Q: The target is a bacterial F420-non-reducing hydrogenase iron-sulfur subunit D domain-containing protein, and the design is a 69-residue minibinder.

Target: MARVNLLGICCSWSPFACYNAAGMARMELPSNFDLIRVMCIGRINQALILRAFEYGADGVILLECQDEDCRYGPGPEVGHNNVQRVRKLLHLLGIGQKRLVEKNFAANEREELVAALWEFARDMEAMGTNPAKPSQEREGP

Starting design: DDEEEELMLRRALFNFGILDYFLQRLLQEAKEGDDEDAEDLAEILEIMRRMRRRYMRRLREYRRRRRRQ

Computed backbone of the complex, before any changes:
């Protein structure tokens, strides 16, 4: 059974605080999950998300600040609009719009973040590997 | 399911053609308006064209296998 590759794109403020707190509490996280940090989800562009799927991600979860906590960008509303446009592309390209997930967290919601990561992992394992990913036999460039 | 994969590939390839047409027009408009979205649109087109080539290769391989059986 092919293992899915999961990517989190995490706002550096409240959601990353949750992620760090979960790690400090030694809460169990899905093992096939990688995280990257960005200053603000509202600044990530559609190409970044699409490239994640091109490079082999089977699911992408966006770990977002609450609306009122955004400091550096156009905010979660702009980020959500970009996500909706990418979801339409994922549908049309046969990847599936459910492979892209958004969740918002306050700094004190570490248990909610951990639960969301496990739900995400289960959902992606049920979907299987994304059809646009490179050949499994090619690991490098 | 080879048949499900072939159907998905055919549908996606049809949509790639439509999307390529519309995104090229949006990119041209963004460039003419000096819109900061132009770089994102150009990169999206480039990624989609790479994915299209990958889907085309998989479809040709599927058809080659069927004809040899």
């Amino acid at each position: 059974m092919a293992r899915v590759n999961l990517l989190g794109i995490c706002c550096s403020w409240s959601p990353f605080a949750c992620y760090n707190a979960a790690g400090m509490a030694r809460m169990e996280l899905p093992s096939n999950f990688d995280l990257i940090r960005v200053m603000c989800i509202g600044r990530i562009n559609q190409a970044l998300i699409l490239r994640a799927f091109e490079y082999g991600a089977d699911g992408v979860i966006l770990l977002e600040c609450q609306d009122e906590d955004c400091r550096y960008g156009p905010g979660p509303e702009v980020g959500h609009n970009n996500v909706q446009r990418v979801r339409k592309l994922l549908h049309l390209l046969g990847i599936g719009q459910k492979r892209l997930v958004e969740k918002n967290f306050a700094a004190n919601e570490r248990e909610e973040l951990v639960a969301a990561l496990w739900e995400f992992a289960r959902d992606m394992e049920a979907m299987g590997t994304n059809p646009a990913k490179p050949s499994q036999e090619r690991e490098g460039p | 399911d080879d048949e499900e994969e072939e159907l998905m590939l055919r549908r996606a390839l049809f949509n790639f053609g439509i999307l390529d047409y519309f995104l090229q027009r949006l990119l041209q408009e963004a460039k003419e308006g000096d819109d900061e979205d132009a770089e994102d649109l150009a990169e999206i087109l480039e990624i989609m064209r790479r994915m299209r080539r990958r889907y085309m290769r998989r479809l040709r391989e599927y058809r080659r296998r069927r004809r040899r059986q």

How does the design sit?

A: Its first helix lies against target Leu89, Leu92 and Leu93. Its second runs from target Asn45 past Ala47, Arg51 and Glu54 to the loop around Pro131. All structures and binding effects here are model predictions, with no assay behind them.

Q: Might changing binder phenylalanine 16 and tyrosine 55 to tryptophan be expected to weaken binding?

A: Yes, greatly. Phe16 originally touches target Leu93, and Tyr55 hydrogen-bonds to that residue's backbone. The candidate has no reliable pose; either larger ring may fit badly.

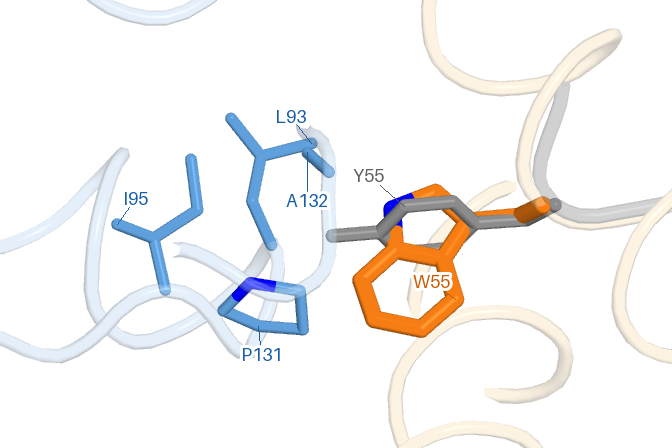
Tyrosine 55 to tryptophan near target Leu93 and Pro131, with the old side chain gray, the new orange and target residues blue. These views use one predicted model apiece and draw its polar contacts as dashes; a bond that most other predictions lack is treated as absent in the text.

Q: Is isoleucine 44 to valine likely to harm binding?

A: No, it likely helps. Valine keeps isoleucine's contacts with target Gln46 and Ala47, and binder Asp40 now also rests against Gln46. The smaller side chain may let the helix settle better. This candidate becomes the parent, the design to edit and compare against.

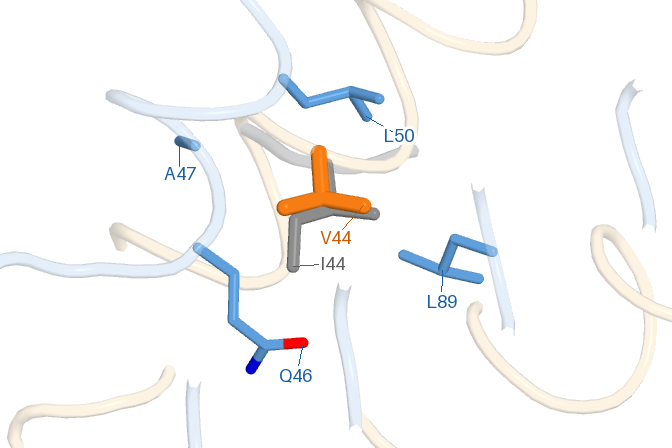
Isoleucine 44 to valine beside target Gln46 and Ala47.

Q: Can leucine 23 to tyrosine with valine 44 to leucine be regarded as beneficial?

A: No, the predicted effect is negligible. Position 23, previously without a steady contact, grazes target Gln46 and Leu89, while Leu44 extends to Leu50 and Leu89. Binder Met51 loses target Ile95, so gains and losses may cancel.

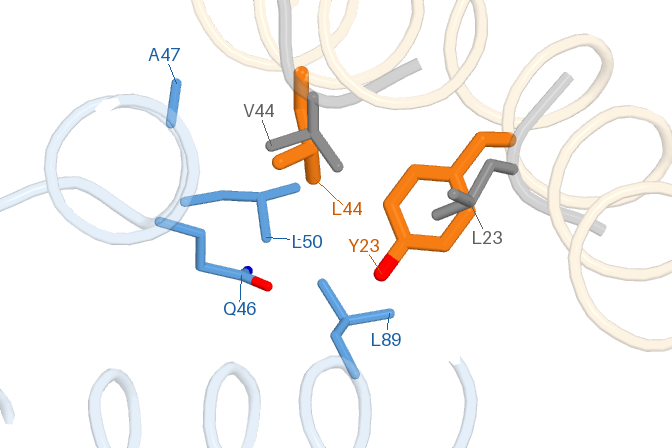
Leucine 23 to tyrosine and valine 44 to leucine near target Gln46, Leu50 and Leu89.

Q: True or false: leucine 23 to tyrosine with glutamate 43 to glutamine binds less tightly than the parent.

A: False; it should bind more tightly. Tyr23 now hydrogen-bonds to target Gln46 and leans on Leu89, uses that suit a ring with a polar tip. Gln43 replaces glutamate's salt bridge to target Arg51 with a hydrogen bond. The credit cannot be divided, and both substitutions enter the new parent.

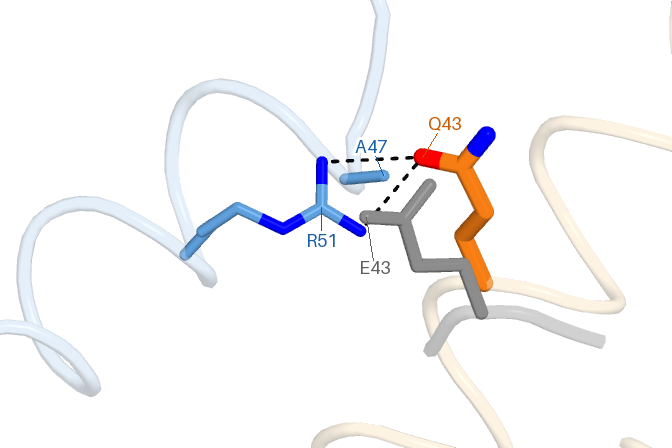
Glutamate 43 to glutamine beside target Ala47 and Arg51.

Q: Might phenylalanine 16 to leucine be expected to bind more poorly?

A: No; binding should be similar. Leucine covers target Leu93 as phenylalanine does, suggesting that an aromatic ring is optional here.

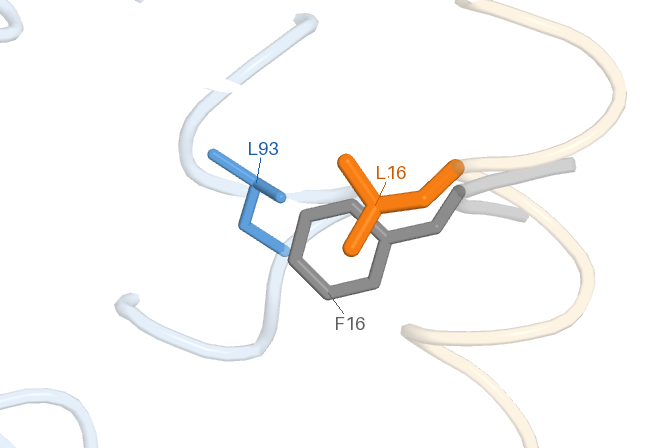
Phenylalanine 16 to leucine against target Leu93.

Q: Is valine 44 to leucine with methionine 48 to phenylalanine likely to be harmful?

A: Yes, likely very harmful. Phe48 presses on target Leu89 and Leu93, which methionine only brushes, and Leu44 keeps valine's partners. But binder Tyr23 loses both Gln46 and Leu89, perhaps crowded out by the added bulk.

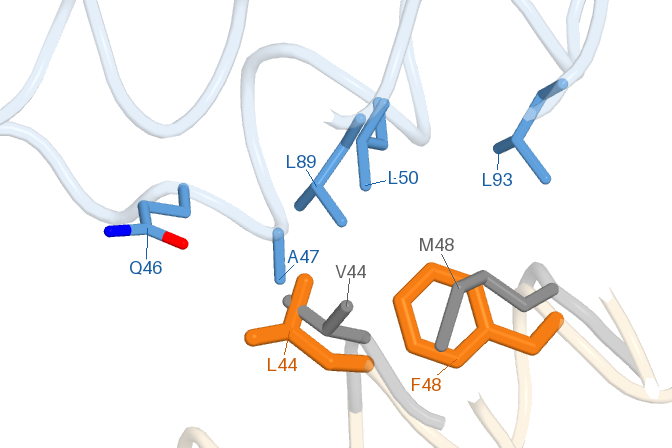
Valine 44 to leucine and methionine 48 to phenylalanine near target Gln46, Leu89 and Leu93.

Q: Can valine 44 to leucine with arginine 52 to glutamine be considered beneficial?

A: No, it is predicted to be detrimental. Position 52 has no steady target contact either way. Leu44 adds target Leu50 and Leu89, but binder Gln43 loses Ala47 and Met51 loses Phe53 and Ile95.

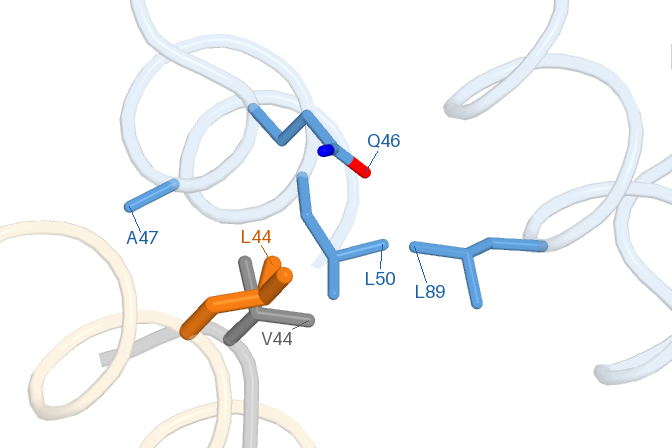
Valine 44 to leucine near target Leu50 and Leu89.

Q: True or false: valine 44 to leucine alone binds less tightly than the parent.

A: True, as modelled. Leucine reaches target Leu50, but the hydrogen bond from binder Tyr23 to Gln46 disappears. Valine's compactness seems to leave room for its neighbors.

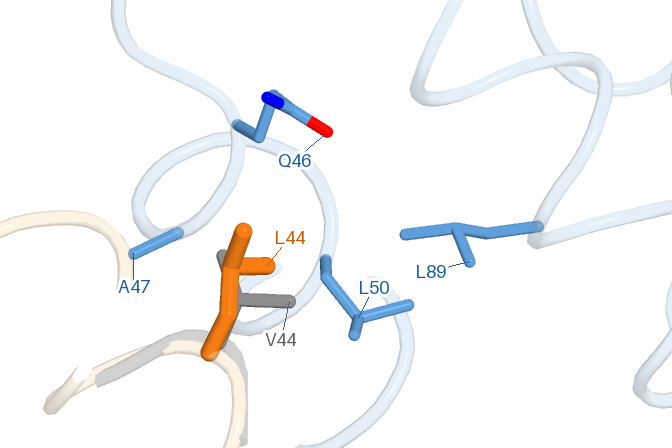
Valine 44 to leucine near target Gln46 and Leu50.

Q: Might phenylalanine 16 to leucine with valine 44 to leucine be expected to weaken binding?

A: No; it should be comparable. Leu16 keeps target Leu93, Leu44 adds Leu50, and binder Tyr23 again loses its hydrogen bond. The contacts do not clearly explain why Leu44 is tolerated here.

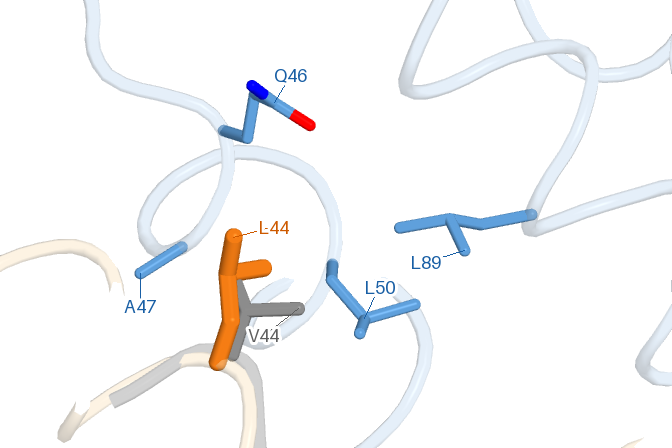
Valine 44 to leucine among target Gln46, Ala47 and Leu50.

Q: Is arginine 68 to histidine likely to hurt binding?

A: No, it is likely neutral. Neither side chain, near the binder's end, holds a steady target contact.

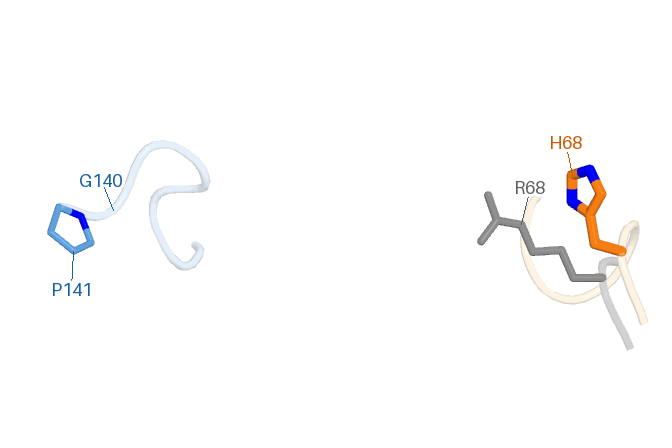
Arginine 68 to histidine, shown with target Gly140 and Pro141.

Q: Can phenylalanine 16 to glutamate with arginine 64 to phenylalanine be regarded as helpful?

A: No, the prediction is weaker binding. Position 64 stays off the interface. Glu16 still meets target Leu93, and a charge against that nonpolar surface is a plausible cause, though it is not isolated.

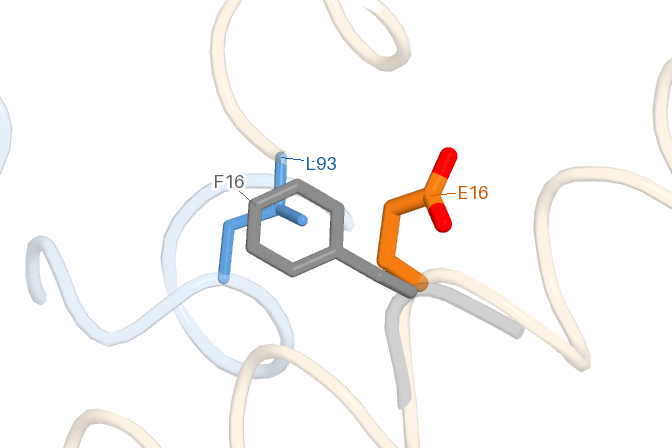
Phenylalanine 16 to glutamate against target Leu93.

Q: True or false: arginine 10 to glutamate with methionine 51 to leucine binds less tightly than the parent.

A: False; predicted binding is roughly equal. Position 10 makes no steady contact. Leu51 keeps target Glu54 but gives up methionine's Leu50, Phe53, Ile95 and Ala132. A new salt bridge between binder Glu36 and target Arg43 may compensate.

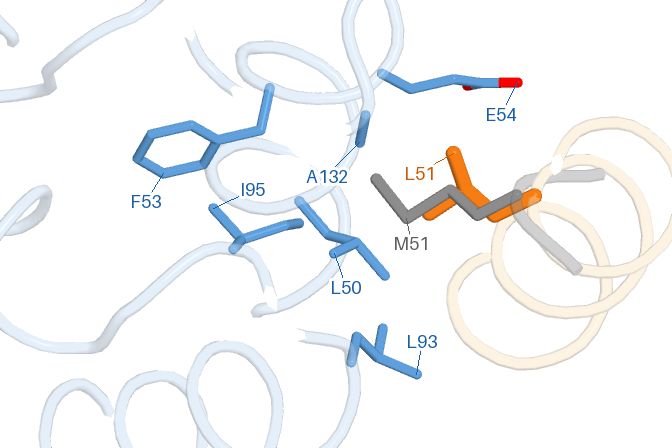
Methionine 51 to leucine near target Phe53, Glu54 and Ile95.

Q: Might alanine 12 to lysine be expected to bind more poorly?

A: Yes, far poorer binding is expected. Alanine nestles against target Leu93, whereas lysine only skims it. Binder Met8 loses Gly94 and Pro131, and Asn15 stops resting on Leu92, as though the long, charged side chain pries the helix away.

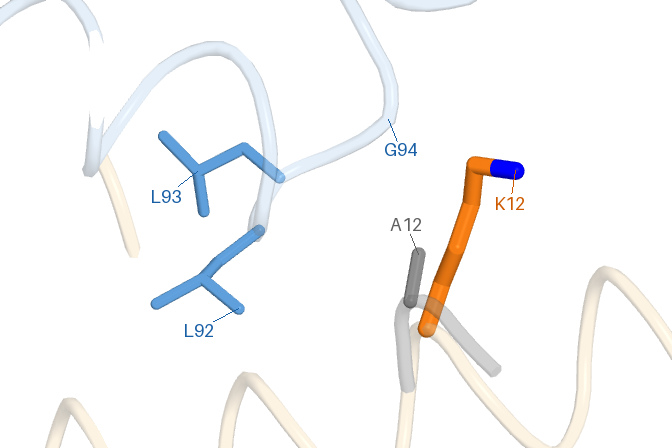
Alanine 12 to lysine beside target Leu92, Leu93 and Gly94.

Q: Is phenylalanine 16 to leucine with methionine 48 to phenylalanine likely to be damaging?

A: No, likely neutral. Leu16 retains target Leu93, and Phe48 firms up methionine's light touch on Leu89. Phe48 thus appears tolerable alongside the smaller Leu16 and Val44.

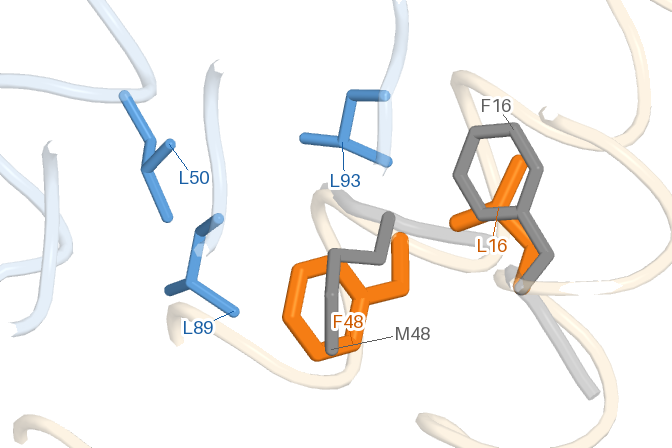
Phenylalanine 16 to leucine and methionine 48 to phenylalanine near target Leu89 and Leu93.

Q: Can leucine 19 to lysine with aspartate 40 to glycine be regarded as beneficial?

A: No, it is predicted to be severely detrimental. In the parent, Leu19 lies among target Leu89, Leu92 and Leu93, while Asp40 hydrogen-bonds to the Gln46 and Ala47 backbone. The candidate finds no dependable pose. Charge in the leucine patch or loss of that polar anchor could be responsible.

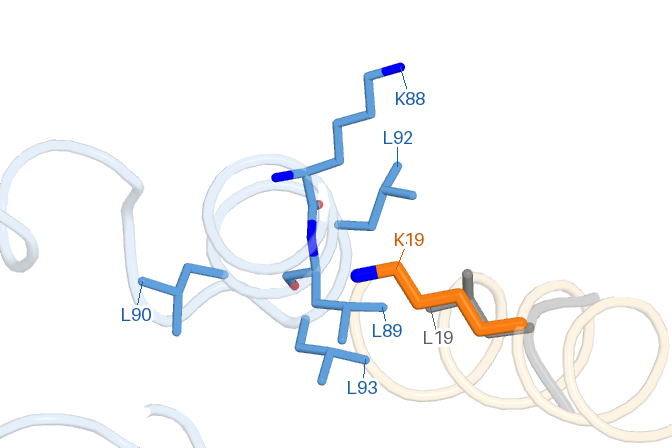
Leucine 19 to lysine, overlaid on the parent's pose, near target Leu89, Leu92 and Leu93.

Q: True or false: glutamine 43 to aspartate with glutamate 61 to methionine binds less tightly than the parent.

A: False; the two should bind about equally. Asp43 keeps target Ala47 and turns the hydrogen bond with Arg51 into a salt bridge, so either pairing seems workable. Position 61 goes from no steady contact to grazing target Glu137.

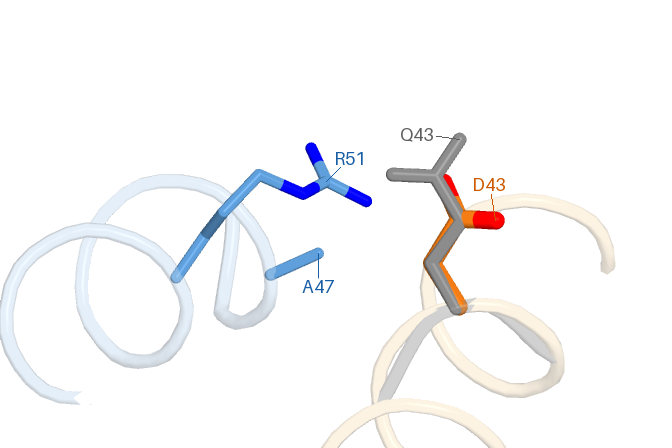
Glutamine 43 to aspartate beside target Ala47 and Arg51.

Q: Might leucine 19 to alanine with tyrosine 55 to histidine be expected to weaken binding?

A: Yes, weaker binding is expected. Ala19 scarcely reaches the target leucines that Leu19 covers. His55 keeps Ala132 but loses Pro131 and the hydrogen bond to the Leu93 backbone. Either side chain may be too short.

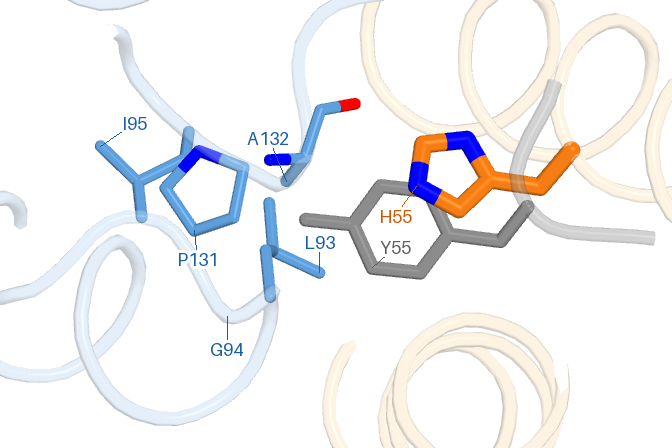
Tyrosine 55 to histidine near target Leu93, Pro131 and Ala132.

Q: Is arginine 58 to lysine likely to be harmful?

A: No, likely neutral. Lysine preserves the hydrogen bond to the target Pro131 backbone and adds one to Lys133, though it no longer lies against Pro131. Either basic side chain seems to suit this loop.

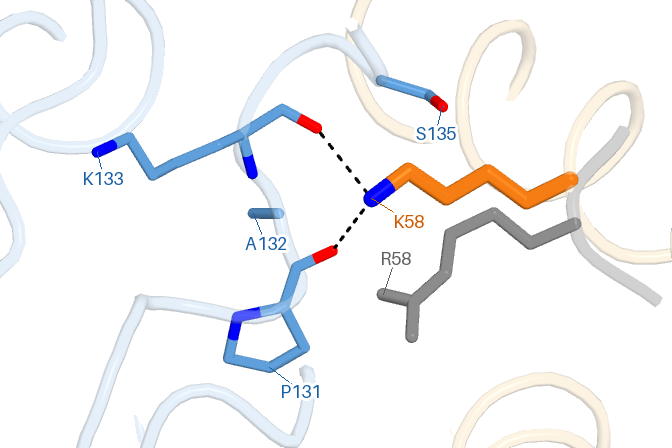
Arginine 58 to lysine near target Pro131 and Lys133.

Q: Which design comes out best?

A: The one carrying isoleucine 44 to valine, leucine 23 to tyrosine and glutamate 43 to glutamine. It is predicted to bind far better than the start, with a confidently modelled interface.

Final design: DDEEEELMLRRALFNFGILDYFYQRLLQEAKEGDDEDAEDLAQVLEIMRRMRRRYMRRLREYRRRRRRQ

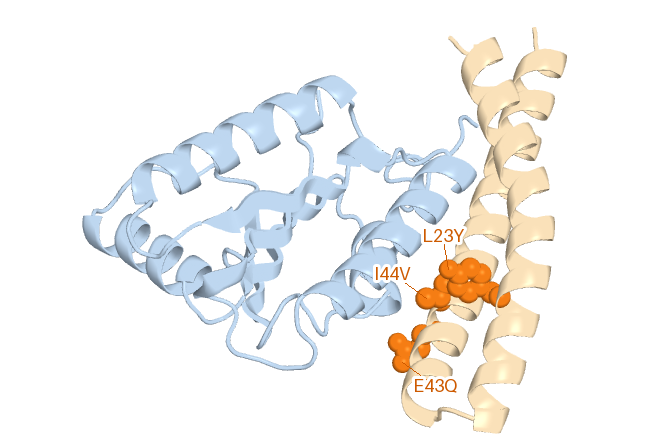
The final complex, with the target pale blue, the binder pale orange and the substituted side chains as orange spheres.

Q: What does this target want from a binder?

A: The predictions favor nonpolar cover for target Leu89, Leu92 and Leu93: a small alanine at binder position 12, phenylalanine or leucine at 16, and leucine at 19. Near target Gln46 and Ala47, they favor compact Val44, Tyr23 and the backbone-binding Asp40, with glutamine or aspartate at 43 facing Arg51. The target's Pro131 loop suits binder Tyr55 and arginine or lysine at 58.

They argue against charge facing the leucine patch, extra bulk at 44 and 48 together, tryptophans at both 16 and 55, and shortening 19 and 55 together. Several of these preferences rest on paired substitutions, so individual contributions remain uncertain.